# Nanobody against a BON domain-containing protein: a design review

The target is a BON domain-containing protein from a Caldilineaceae bacterium; the sequence may be one domain of it. The binder is a nanobody. Both chains are numbered sequentially from their first residue, so the numbers do not follow an antibody scheme.

Target sequence: MRIPFLTKRFNDNALDQCVMVSLESDGLIDVTRLAIKSDNGVITIAGRTRNVFEKKRVGNVAQQGLDAAGLRFQQIVDRIVIE

Starting nanobody: QVQLQESGGGVVGPGGSLRLACAFSGRSLIPSAWAWFRQTPGEERDFVAAISIPNGSTSYGDFVEGRFTITRDNAKNTVNLQMNFLKPEDTADYYCAAIVRKKDRPLSFYWGQGTQVTVSS

Computed backbone of the complex, before any changes:
């Protein structure tokens, strides 16, 4: 039976868009240097930030947006490089 | 006190159109972004559309397929969702969100009460 293939467990597009709009709305994060991609509820945020505080802010804002939207996800994976 | 109010929901036949609007119903704030979500009973909220105020960029959920358009009116501090070619699958409660950033504070999310859209044959 191949039901897991045909059943959407997580709404990955909604996760990506919710994170992106939350980061864009923050105003202190340069979203043009970030990439967000969700796969089965695992949200990977990659790219570059200028310092550790911006990197932590990205994670916090992403979490806040997902919580406010009430979207289920598994985890946020931080692949951000500090330049 | 800060509250959002959606309007424009209703009942329409398949292929029809509706225009949703959202505004502050009391004290206004200046949002950094507007978003629309929708929800059917027993399901999670689904992303419909968003517009970023600083750069005007827009995004849409995959199911929109070019049928909806989000626009903002900064002078009136409102957001609209034009919904065309409506399908029964679009039946849901539609929620507006305003995302506000104040200097040196976490993001604040303000939600409306929702407006029902029903597409019935």
């Amino acid at each position: 039976m191949r039901i897991p293939f045909l059943t959407k467990r997580f709404n990955d597009n909604a996760l990506d868009q919710c994170v992106m709009v939350s980061l864009e709305s923050d105003g202190l994060i340069d979203v043009t240097r970030l990439a967000i991609k969700s796969d089965n509820g695992v949200i990977t945020i990659a790219g570059r930030t200028r310092n550790v505080f911006e990197k932590k802010r990205v994670g916090n804002v992403a979490q806040q947006g997902l919580d406010a939207a009430g979207l289920r996800f598994q985890q946020i994976v931080d692949r951000i490089v500090i330049e | 006190q800060v509250q959002l109010q959606e309007s424009g929901g209703g009942v329409v036949g398949p292929g029809g159109s509706l225009r949703l609007a959202c505004a502050f119903s009391g004290r206004s704030l200046i949002p950094s972004a507007w978003a629309w979500f929708r929800q059917t009973p027993g399901e999670e909220r689904d992303f419909v559309a968003a517009i970023s105020i600083p750069n005007g960029s827009t995004s849409y959920g995959d199911f929109v397929e070019g049928r909806f358009t989000i626009t903002r009116d900064n002078a009136k501090n409102t957001v609209n969702l034009q919904m065309n070619f409506l399908k029964p699958e679009d039946t849901a409660d539609y929620y507006c969100a305003a995302i506000v950033r104040k200097k040196d504070r976490p993001l604040s999310f303000y939600w409306g009460q929702g407006t029902q859209v029903t597409v019935s044959s």

Every structure and every change in binding described here was computed by a structure prediction model, and none was measured in the lab.

The modelled site is mostly helical. One stretch of the target runs from Asn13 to Asp26, and a second from Arg57 to Ala69, with Asn11, Leu71 and Arg72 in loops at the edge. The surface mixes small or nonpolar residues (Ala14, Val21, Gly65, Ala68, Ala69) with polar and charged ones (Gln17, Glu24, Asp26, Arg57, Arg72).

In the starting model, the binder's CDR3 covered much of this surface: Ile99 lay against target Val21, Leu107 against Ser22, and Phe109 against Gly65 and Ala68, while Arg101 reached Asp26. In CDR1, Ser32 hydrogen-bonded to the backbone of target Ser25. In CDR2, Ala50 met Val21 and Ser59 hydrogen-bonded to Gln17. The framework contributed too: Phe37 and Trp111 packed on Ala69, Phe47 on Ala14 and Gln17, Glu44 paired with Arg72, Asp46 bonded to Asn11, and Asp62 bonded to Asn13.

## Step 1: Ser32→Tyr

Ser32→Tyr, in CDR1, made the modelled interface deteriorate sharply. The serine had packed on target Ser25 and hydrogen-bonded to its backbone. With tyrosine, the model gave no reliable placement, so new contacts cannot be described. A likely reason is size: a bulky aromatic ring replaced a very small side chain. The running best remained the starting design.

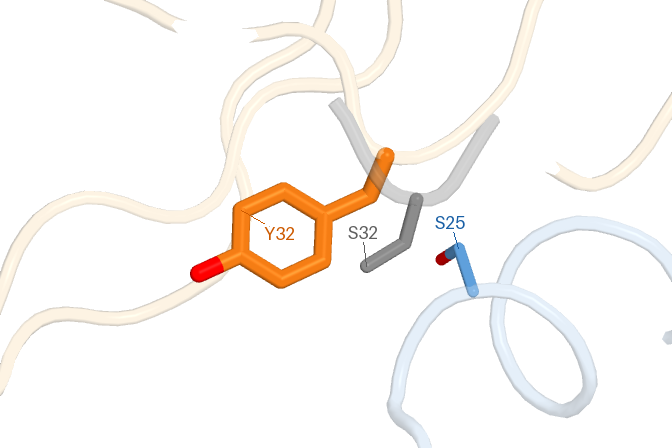
Close-up of Ser32→Tyr with target Ser25; the old side chain is gray, the new one orange and the target's residues blue. Here and below, any dashes link polar atoms that lie close in one sampled model; only those that persist from model to model count as bonds in the text.

## Step 2: Ala50→Phe and Phe109→Glu

This pair joined a CDR2 substitution, Ala50→Phe, to a CDR3 one, Phe109→Glu. The modelled interface again deteriorated by a large margin. Ala50 had packed on target Val21, and Phe109 on Gly65 and Ala68; neither replacement could be placed with confidence. Exchanging a nonpolar aromatic for a charged side chain probably suits that small, nonpolar patch poorly, but the pair does not show how much each substitution cost. The starting design was kept.

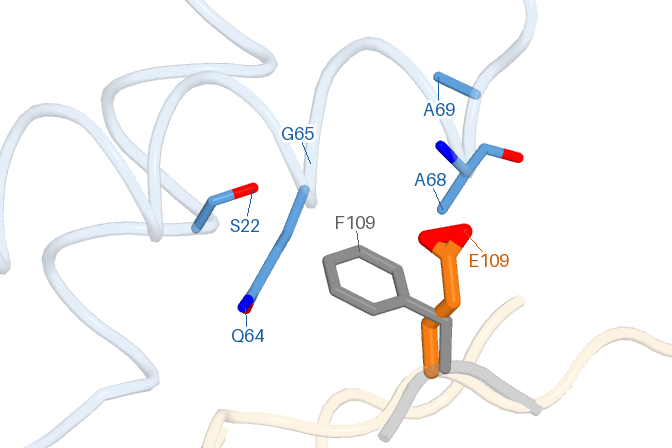
Phe109→Glu, laid onto the earlier design's pose, with target Ser22, Gln64, Gly65, Ala68 and Ala69.

## Step 3: Leu107→Glu

With Leu107→Glu in CDR3, the modelled interface deteriorated greatly. Leu107 had packed on target Ser22, and the glutamate's position was too uncertain to interpret. The inference here is that a negative charge was a poor substitute for a nonpolar side chain in this contact. Nothing was carried forward.

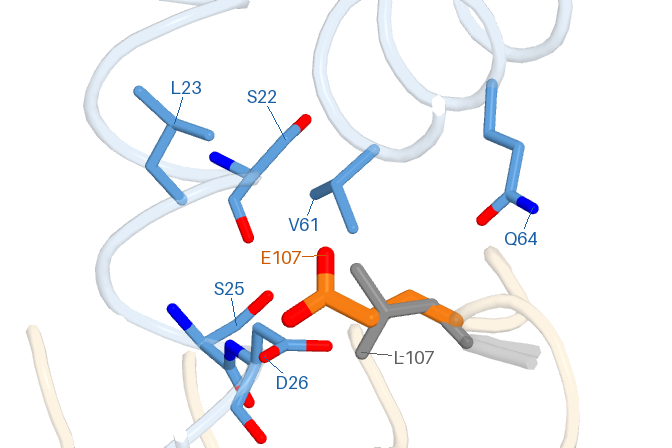
Leu107→Glu, laid onto the earlier design's pose, with target Ser22, Leu23, Ser25, Asp26, Val61 and Gln64.

## Step 4: Pro106→Leu

Pro106→Leu, one position earlier in CDR3, left the modelled interface plainly worse. Proline had only grazed target Gln64, and leucine did the same, so the extra nonpolar bulk earned no firmer contact. Elsewhere, binder Phe37 lost its packing on Ala69. That loss accompanied the decline, though the contacts do not show why a change at 106 would cause it. The running best was unchanged.

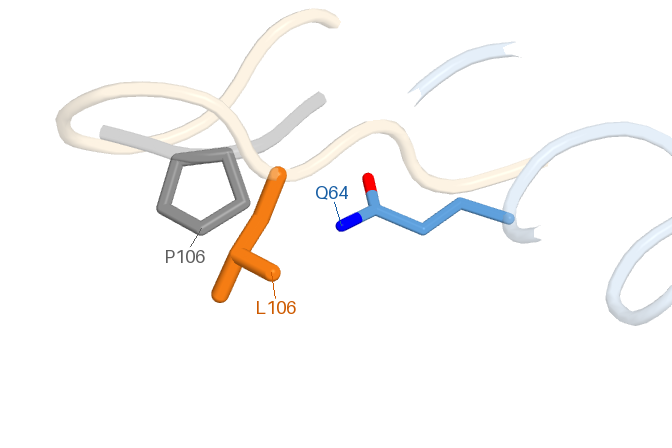
Close-up of Pro106→Leu with target Gln64.

## Step 5: Ser59→Asp

Ser59→Asp, in CDR2, brought a severe deterioration of the modelled interface. The serine had hydrogen-bonded to target Gln17; no dependable pose was found for the aspartate. The new side chain is larger and negatively charged, and either property may have disturbed a spot that held a small, neutral hydroxyl. The starting design stood.

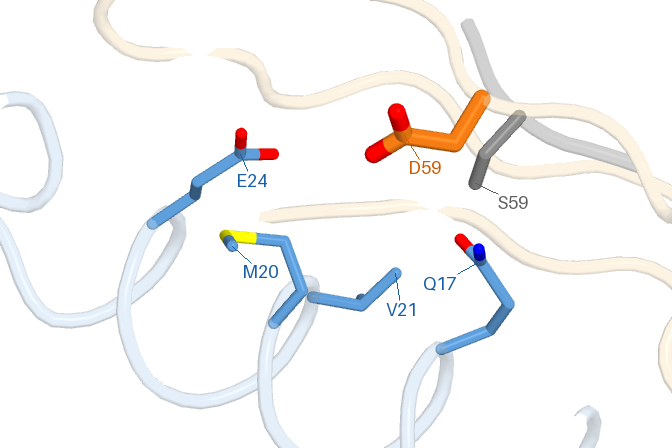
Close-up of Ser59→Asp with target Gln17, Met20, Val21 and Glu24.

## Step 6: Ser52→Arg and Leu107→Tyr

Ser52→Arg in CDR2 came together with Leu107→Tyr in CDR3, and the modelled interface deteriorated, though less severely than in the step before. Ser52 had touched target Glu24 only lightly, while Leu107 had packed on Ser22. Both new side chains were placed too uncertainly to read. Tyrosine's larger, partly polar ring may fit less well than leucine, but the two effects cannot be separated. Neither substitution was kept.

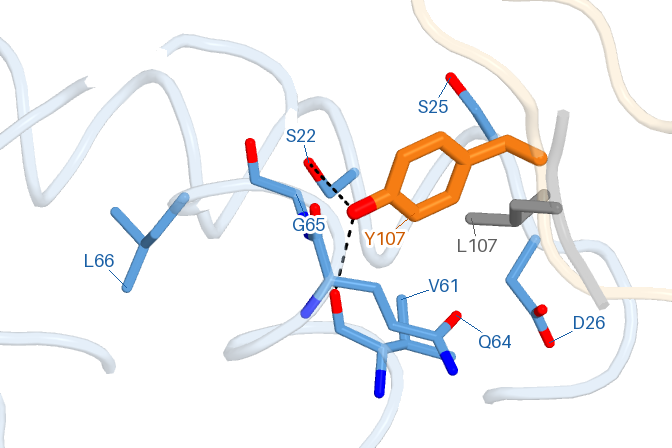
Close-up of Leu107→Tyr with target Ser22, Ser25, Asp26, Val61, Gln64, Gly65 and Leu66.

## Step 7: Ser59→Val

Replacing the CDR2 serine through Ser59→Val caused a large deterioration in the modelled interface. Valine's side chain cannot hydrogen-bond, so the link from Ser59 to target Gln17 could not be kept, which probably contributed. The model offered no trustworthy view of what valine touched instead. The running best was still the starting design.

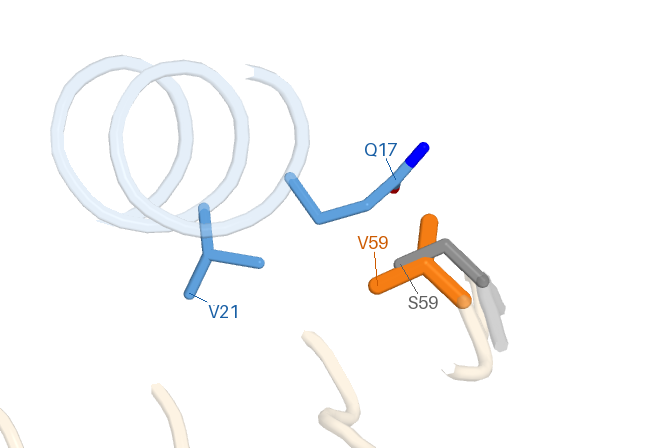
Close-up of Ser59→Val with target Gln17 and Val21.

## Step 8: Ser52→Gly

Ser52→Gly, also in CDR2, worsened the modelled interface. The serine's contact with target Glu24 had been slight, and glycine has no side chain with which to make one. Losing so small a contact hardly seems enough to explain the result, and the uncertain pose leaves the cause open. The serine stayed.

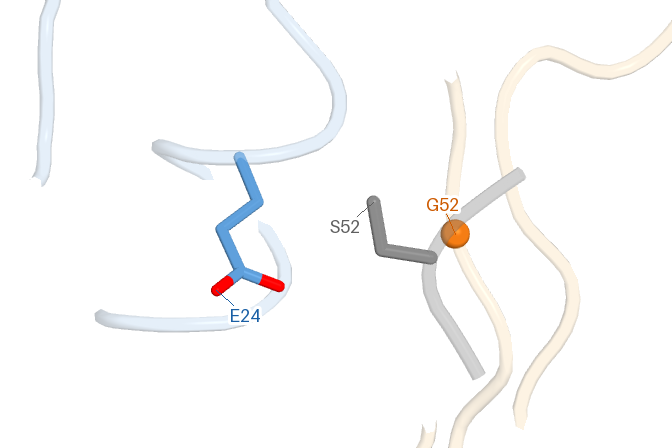
Close-up of Ser52→Gly with target Glu24.

## Step 9: Ala50→Asn

Under Ala50→Asn, in CDR2, the modelled interface became worse. Asparagine still packed on target Val21, as alanine had. Around it, Ser32 lost its hydrogen bond to the backbone of Ser25, and Phe37 lost its packing on Ala69. The backbone of binder Arg45 gained a hydrogen bond to Asn11, and Pro106 now packed on Gln64. A larger, polar side chain against valine is a plausible source of the trouble. Ala50 was retained.

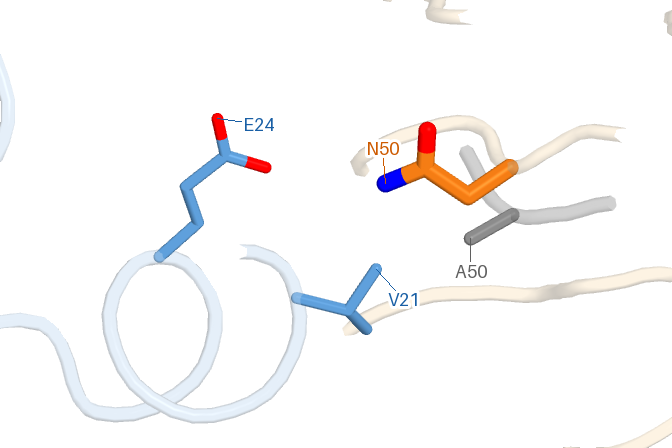
Close-up of Ala50→Asn with target Val21 and Glu24.

## Step 10: Ser59→Thr and Ile99→Val

Ser59→Thr in CDR2 was combined with Ile99→Val in CDR3, and together they made the modelled interface deteriorate. Thr59 only brushed target Gln17, without the serine's hydrogen bond. Val99 made light contact with Val21 and Ser25, where isoleucine had packed firmly on Val21; its shorter side chain may account for that. Phe37 also came away from Ala69. In exchange, Arg45 gained a backbone hydrogen bond to Asn11, and Phe109 packed on Cys18. The shares of the two substitutions are unknown, and neither was carried forward.

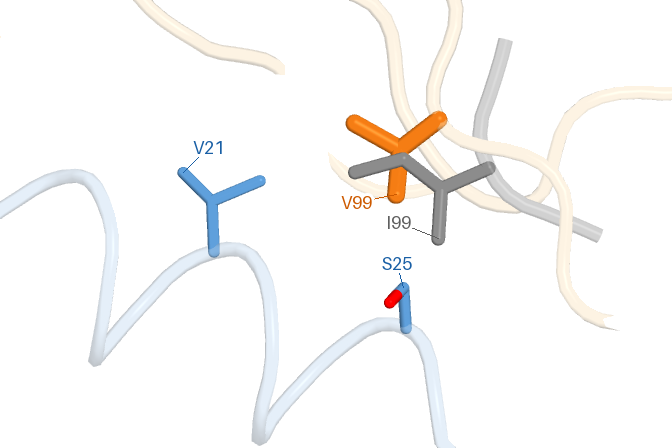
Close-up of Ile99→Val with target Val21 and Ser25.

## Step 11: Arg105→Tyr and Pro106→His

For the neighbouring CDR3 substitutions Arg105→Tyr and Pro106→His, the modelled interface held about level. Arg105 had made no steady contact with the target, whereas Tyr105 packed on Arg57. His106 grazed Gln64 much as proline had. Exchanging arginine for a neutral ring removed a positive charge near target Arg57, yet the new contact brought no clear predicted gain. The running best stayed as it was.

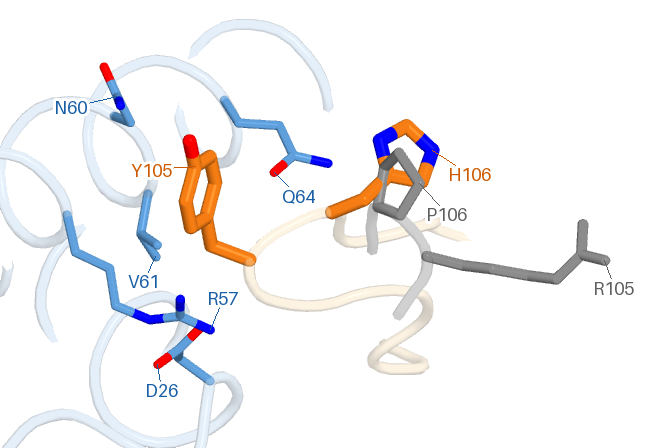
Arg105→Tyr and Pro106→His, with the old binder laid onto the new pose, and target Asp26, Arg57, Asn60, Val61 and Gln64.

## Step 12: Phe109→Asn

Phe109→Asn, in CDR3, produced a steep deterioration in the modelled interface. Phenylalanine had packed on target Gly65 and Ala68; asparagine had no confident position. Since this was a single substitution, the loss belongs to position 109. The likely explanation is that a small polar side chain cannot replace the broad nonpolar face of the ring. Phe109 was kept.

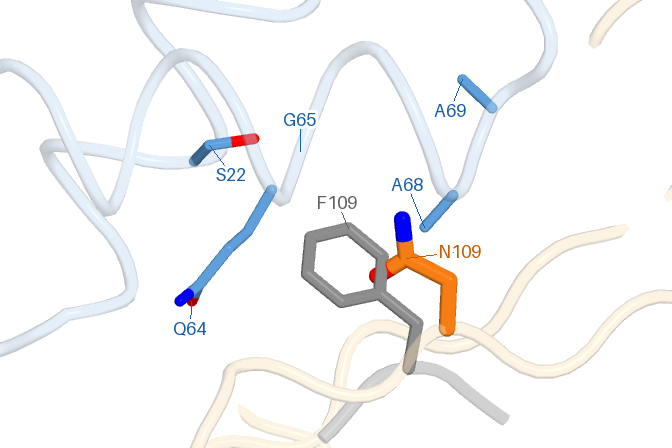
Close-up of Phe109→Asn with target Ser22, Gln64, Gly65, Ala68 and Ala69.

## Step 13: Ser32→Lys and Leu107→Phe

Ser32→Lys in CDR1 and Leu107→Phe in CDR3 were made together, and the modelled interface got worse. The starting contacts were those of Ser32 with target Ser25 and Leu107 with Ser22, and neither new side chain settled into a clear pose. Both replacements are bulkier than the originals, which may have strained the fit, but the result cannot be assigned to one of them. The starting design remained the running best.

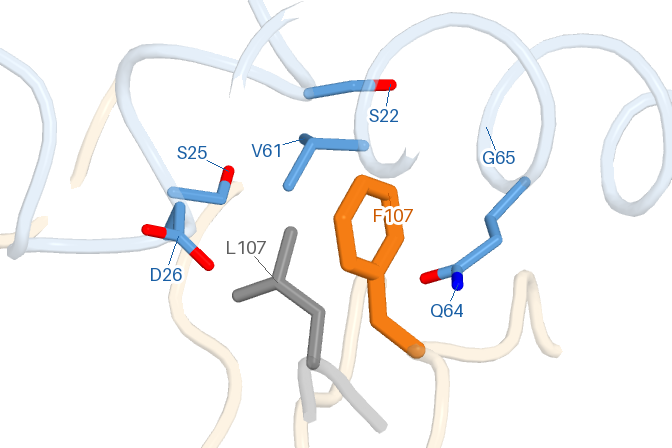
Close-up of Leu107→Phe with target Ser22, Ser25, Asp26, Val61, Gln64 and Gly65.

## Step 14: Ile99→Asn and Leu107→Thr

Two CDR3 substitutions, Ile99→Asn and Leu107→Thr, led to a marked deterioration of the modelled interface. Ile99 had packed on target Val21 and Leu107 on Ser22. Both gave way to more polar side chains whose placement was unclear. Reduced nonpolar contact is the probable reason, with the individual contributions unresolved. Both original residues stayed.

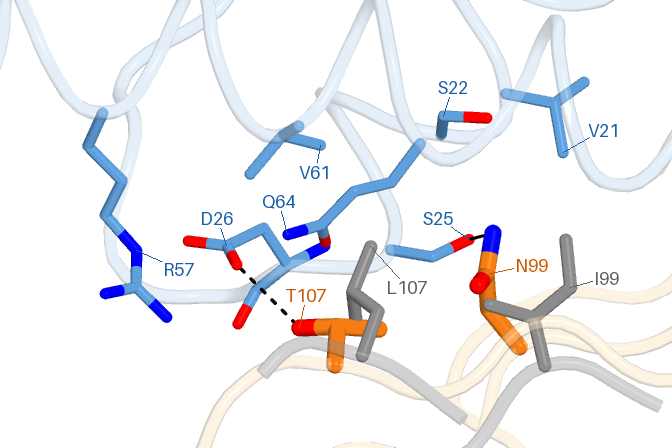
Close-up of Leu107→Thr and Ile99→Asn with target Val21, Ser22, Ser25, Asp26, Arg57, Val61 and Gln64.

## Step 15: Ser108→Lys

Ser108→Lys, in CDR3, improved the modelled interface. Neither serine nor lysine made a steady contact with the target, and Phe109 next door even lost its packing on Gly65. The contacts therefore do not explain the gain. Lys108 was carried forward, and the design containing it became the running best.

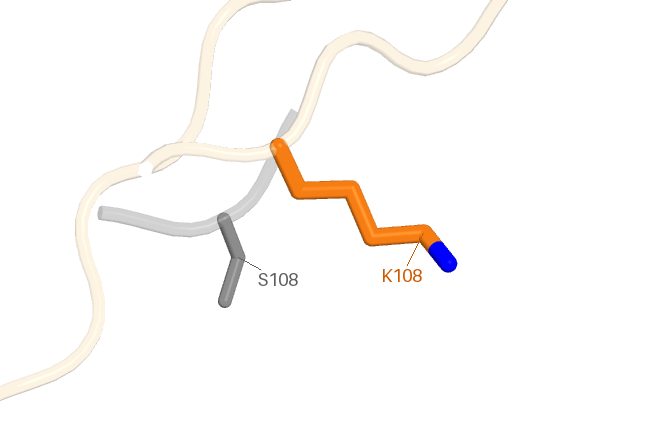
Close-up of Ser108→Lys, with no target residue close enough to be drawn.

## Step 16: Arg101→Lys

On top of Lys108, Arg101→Lys in CDR3 improved the modelled interface. Arginine had packed on target Asp26 and formed a salt bridge with it, while lying near the like-charged Arg57. Lysine, which keeps the positive charge, did all of the same. With the contacts unchanged in kind, they give no reason for the improvement. Lys101 joined Lys108 in the running best.

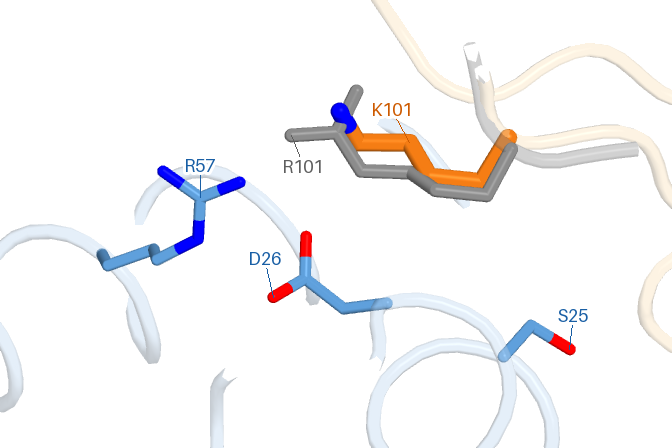
Close-up of Arg101→Lys with target Ser25, Asp26 and Arg57.

## Step 17: Ser52→Val and Ser57→Arg

The CDR2 pair Ser52→Val and Ser57→Arg improved the modelled interface. Neither serine had held a steady contact in the running best. Now Val52 packed on target Glu24, and Arg57 of the binder packed on the same residue and formed a salt bridge with it. Opposite charges offer a reasonable explanation, although Lys101 lost its salt bridge with Asp26 and the pair leaves each share of the gain unknown. Both substitutions were carried forward.

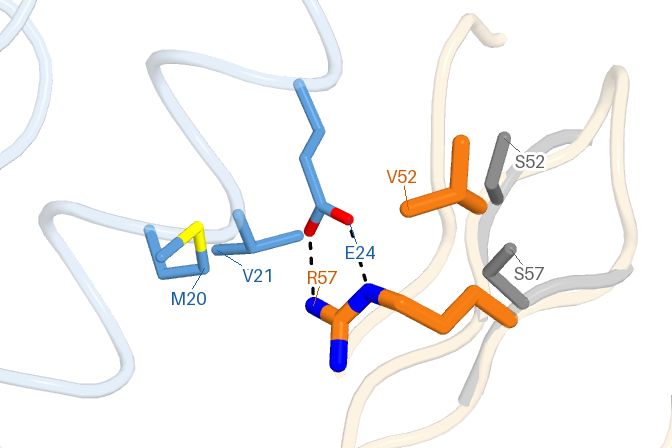
Close-up of Ser57→Arg and Ser52→Val with target Met20, Val21 and Glu24.

## Step 18: Arg57→Gly and Pro106→Asp

Arg57→Gly in CDR2 and Pro106→Asp in CDR3 made the modelled interface deteriorate heavily against the new running best. Gly57 had no steady contact, so the packing and salt bridge with target Glu24 were gone. Asp106 merely skimmed Gln64, as proline had. Lys101 regained its salt bridge with Asp26, but this did not offset the decline. Losing the charge pair at Glu24 probably mattered, though Asp106 may also have contributed. Arg57 and Pro106 stayed.

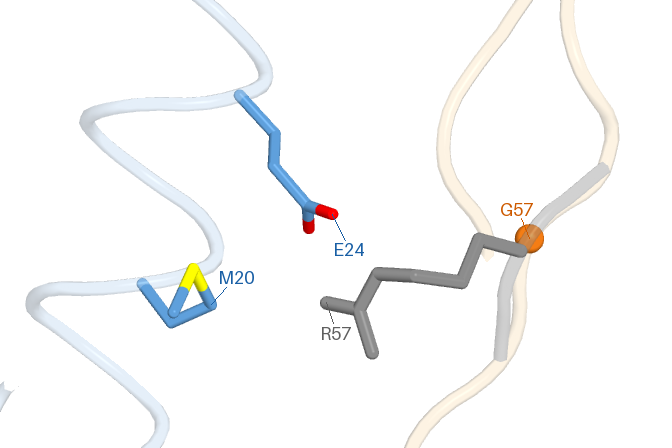
Close-up of Arg57→Gly with target Met20 and Glu24.

## Step 19: Val52→Arg and Leu107→Ile

With Val52→Arg in CDR2 and Leu107→Ile in CDR3, the modelled interface deteriorated. Arg52 packed on target Glu24, as valine had, and added a salt bridge. Ile107 packed on Ser22 and Gln64, but the backbone hydrogen bond from position 107 to Gln64 disappeared. Further losses were Ser32's hydrogen bond to the backbone of Ser25, Phe37's packing on Ala69 and Ala50's packing on Val21; Lys101 gained packing on Ser25. One more charge beside Glu24, where Arg57 already sat, evidently did not make up for these losses. Neither substitution was kept.

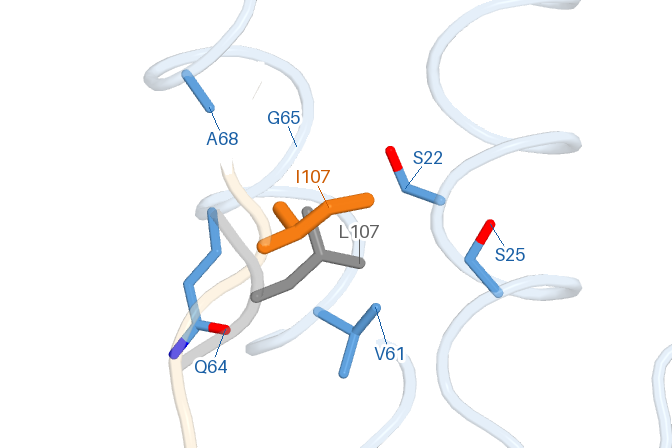
Close-up of Leu107→Ile with target Ser22, Ser25, Val61, Gln64, Gly65 and Ala68.

## The best design

The overall best was the design from Step 17, which carries Ser52→Val, Ser57→Arg, Arg101→Lys and Ser108→Lys. Its modelled interface was far better than the starting design's, and its pose was predicted with confidence.

Final nanobody: QVQLQESGGGVVGPGGSLRLACAFSGRSLIPSAWAWFRQTPGEERDFVAAIVIPNGRTSYGDFVEGRFTITRDNAKNTVNLQMNFLKPEDTADYYCAAIVKKKDRPLKFYWGQGTQVTVSS

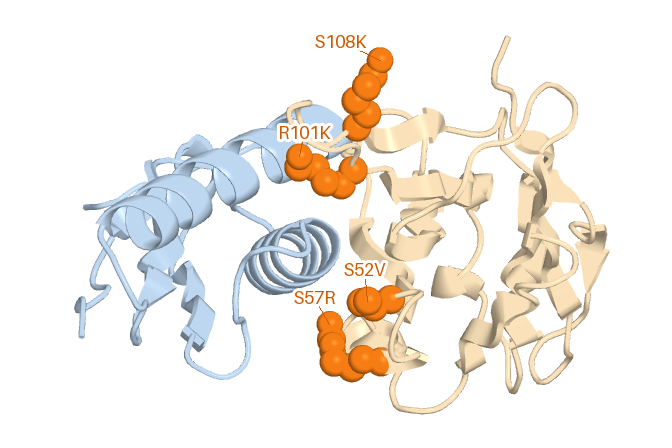
The whole final complex, with the target pale blue, the binder pale orange and the side chains that differ from the start shown as orange spheres.

## What this target wants from a binder

The predictions favor a nonpolar CDR3 core. Phe109 should stay aromatic against Ala68 and its neighbours: asparagine alone was costly, and glutamate failed in a pair. Leu107 appears best left as leucine. Glutamate alone was harmful, and tyrosine, phenylalanine, threonine and isoleucine all came in losing pairs, so their individual costs are less certain. Ile99 seems to suit Val21, although its valine and asparagine variants were also tested only in pairs.

Small residues are favored at three positions. Ser32 fits beside target Ser25, and tyrosine there was strongly unfavorable. Ala50 fits beside Val21, where asparagine was worse. Ser59 keeps a hydrogen bond to Gln17 that valine and aspartate did not visibly preserve, and that threonine lost in a pair.

Charge is best matched to the target's acidic residues. A positive side chain at 101 suits Asp26, with lysine predicted better than arginine. Arg57 of the binder, with Val52 beside it, suits Glu24, but the benefit was never isolated to either one. A second arginine at 52 is not supported. Lys108 is worth keeping on its predicted outcome, even though no contact explains it.

Pro106 is best left alone: leucine was worse, histidine brought no gain as part of a pair, and aspartate appeared in a losing pair. The untested framework contacts, especially Glu44 with Arg72, Asp46 with Asn11 and Asp62 with Asn13, persisted in the best model and are sensible to preserve. Phe37 deserves attention as well, because its packing on Ala69 vanished in several of the weaker models. Above all, the predictions advise against putting polar or acidic side chains into the nonpolar CDR3 contacts, or bulk where a small residue already fits.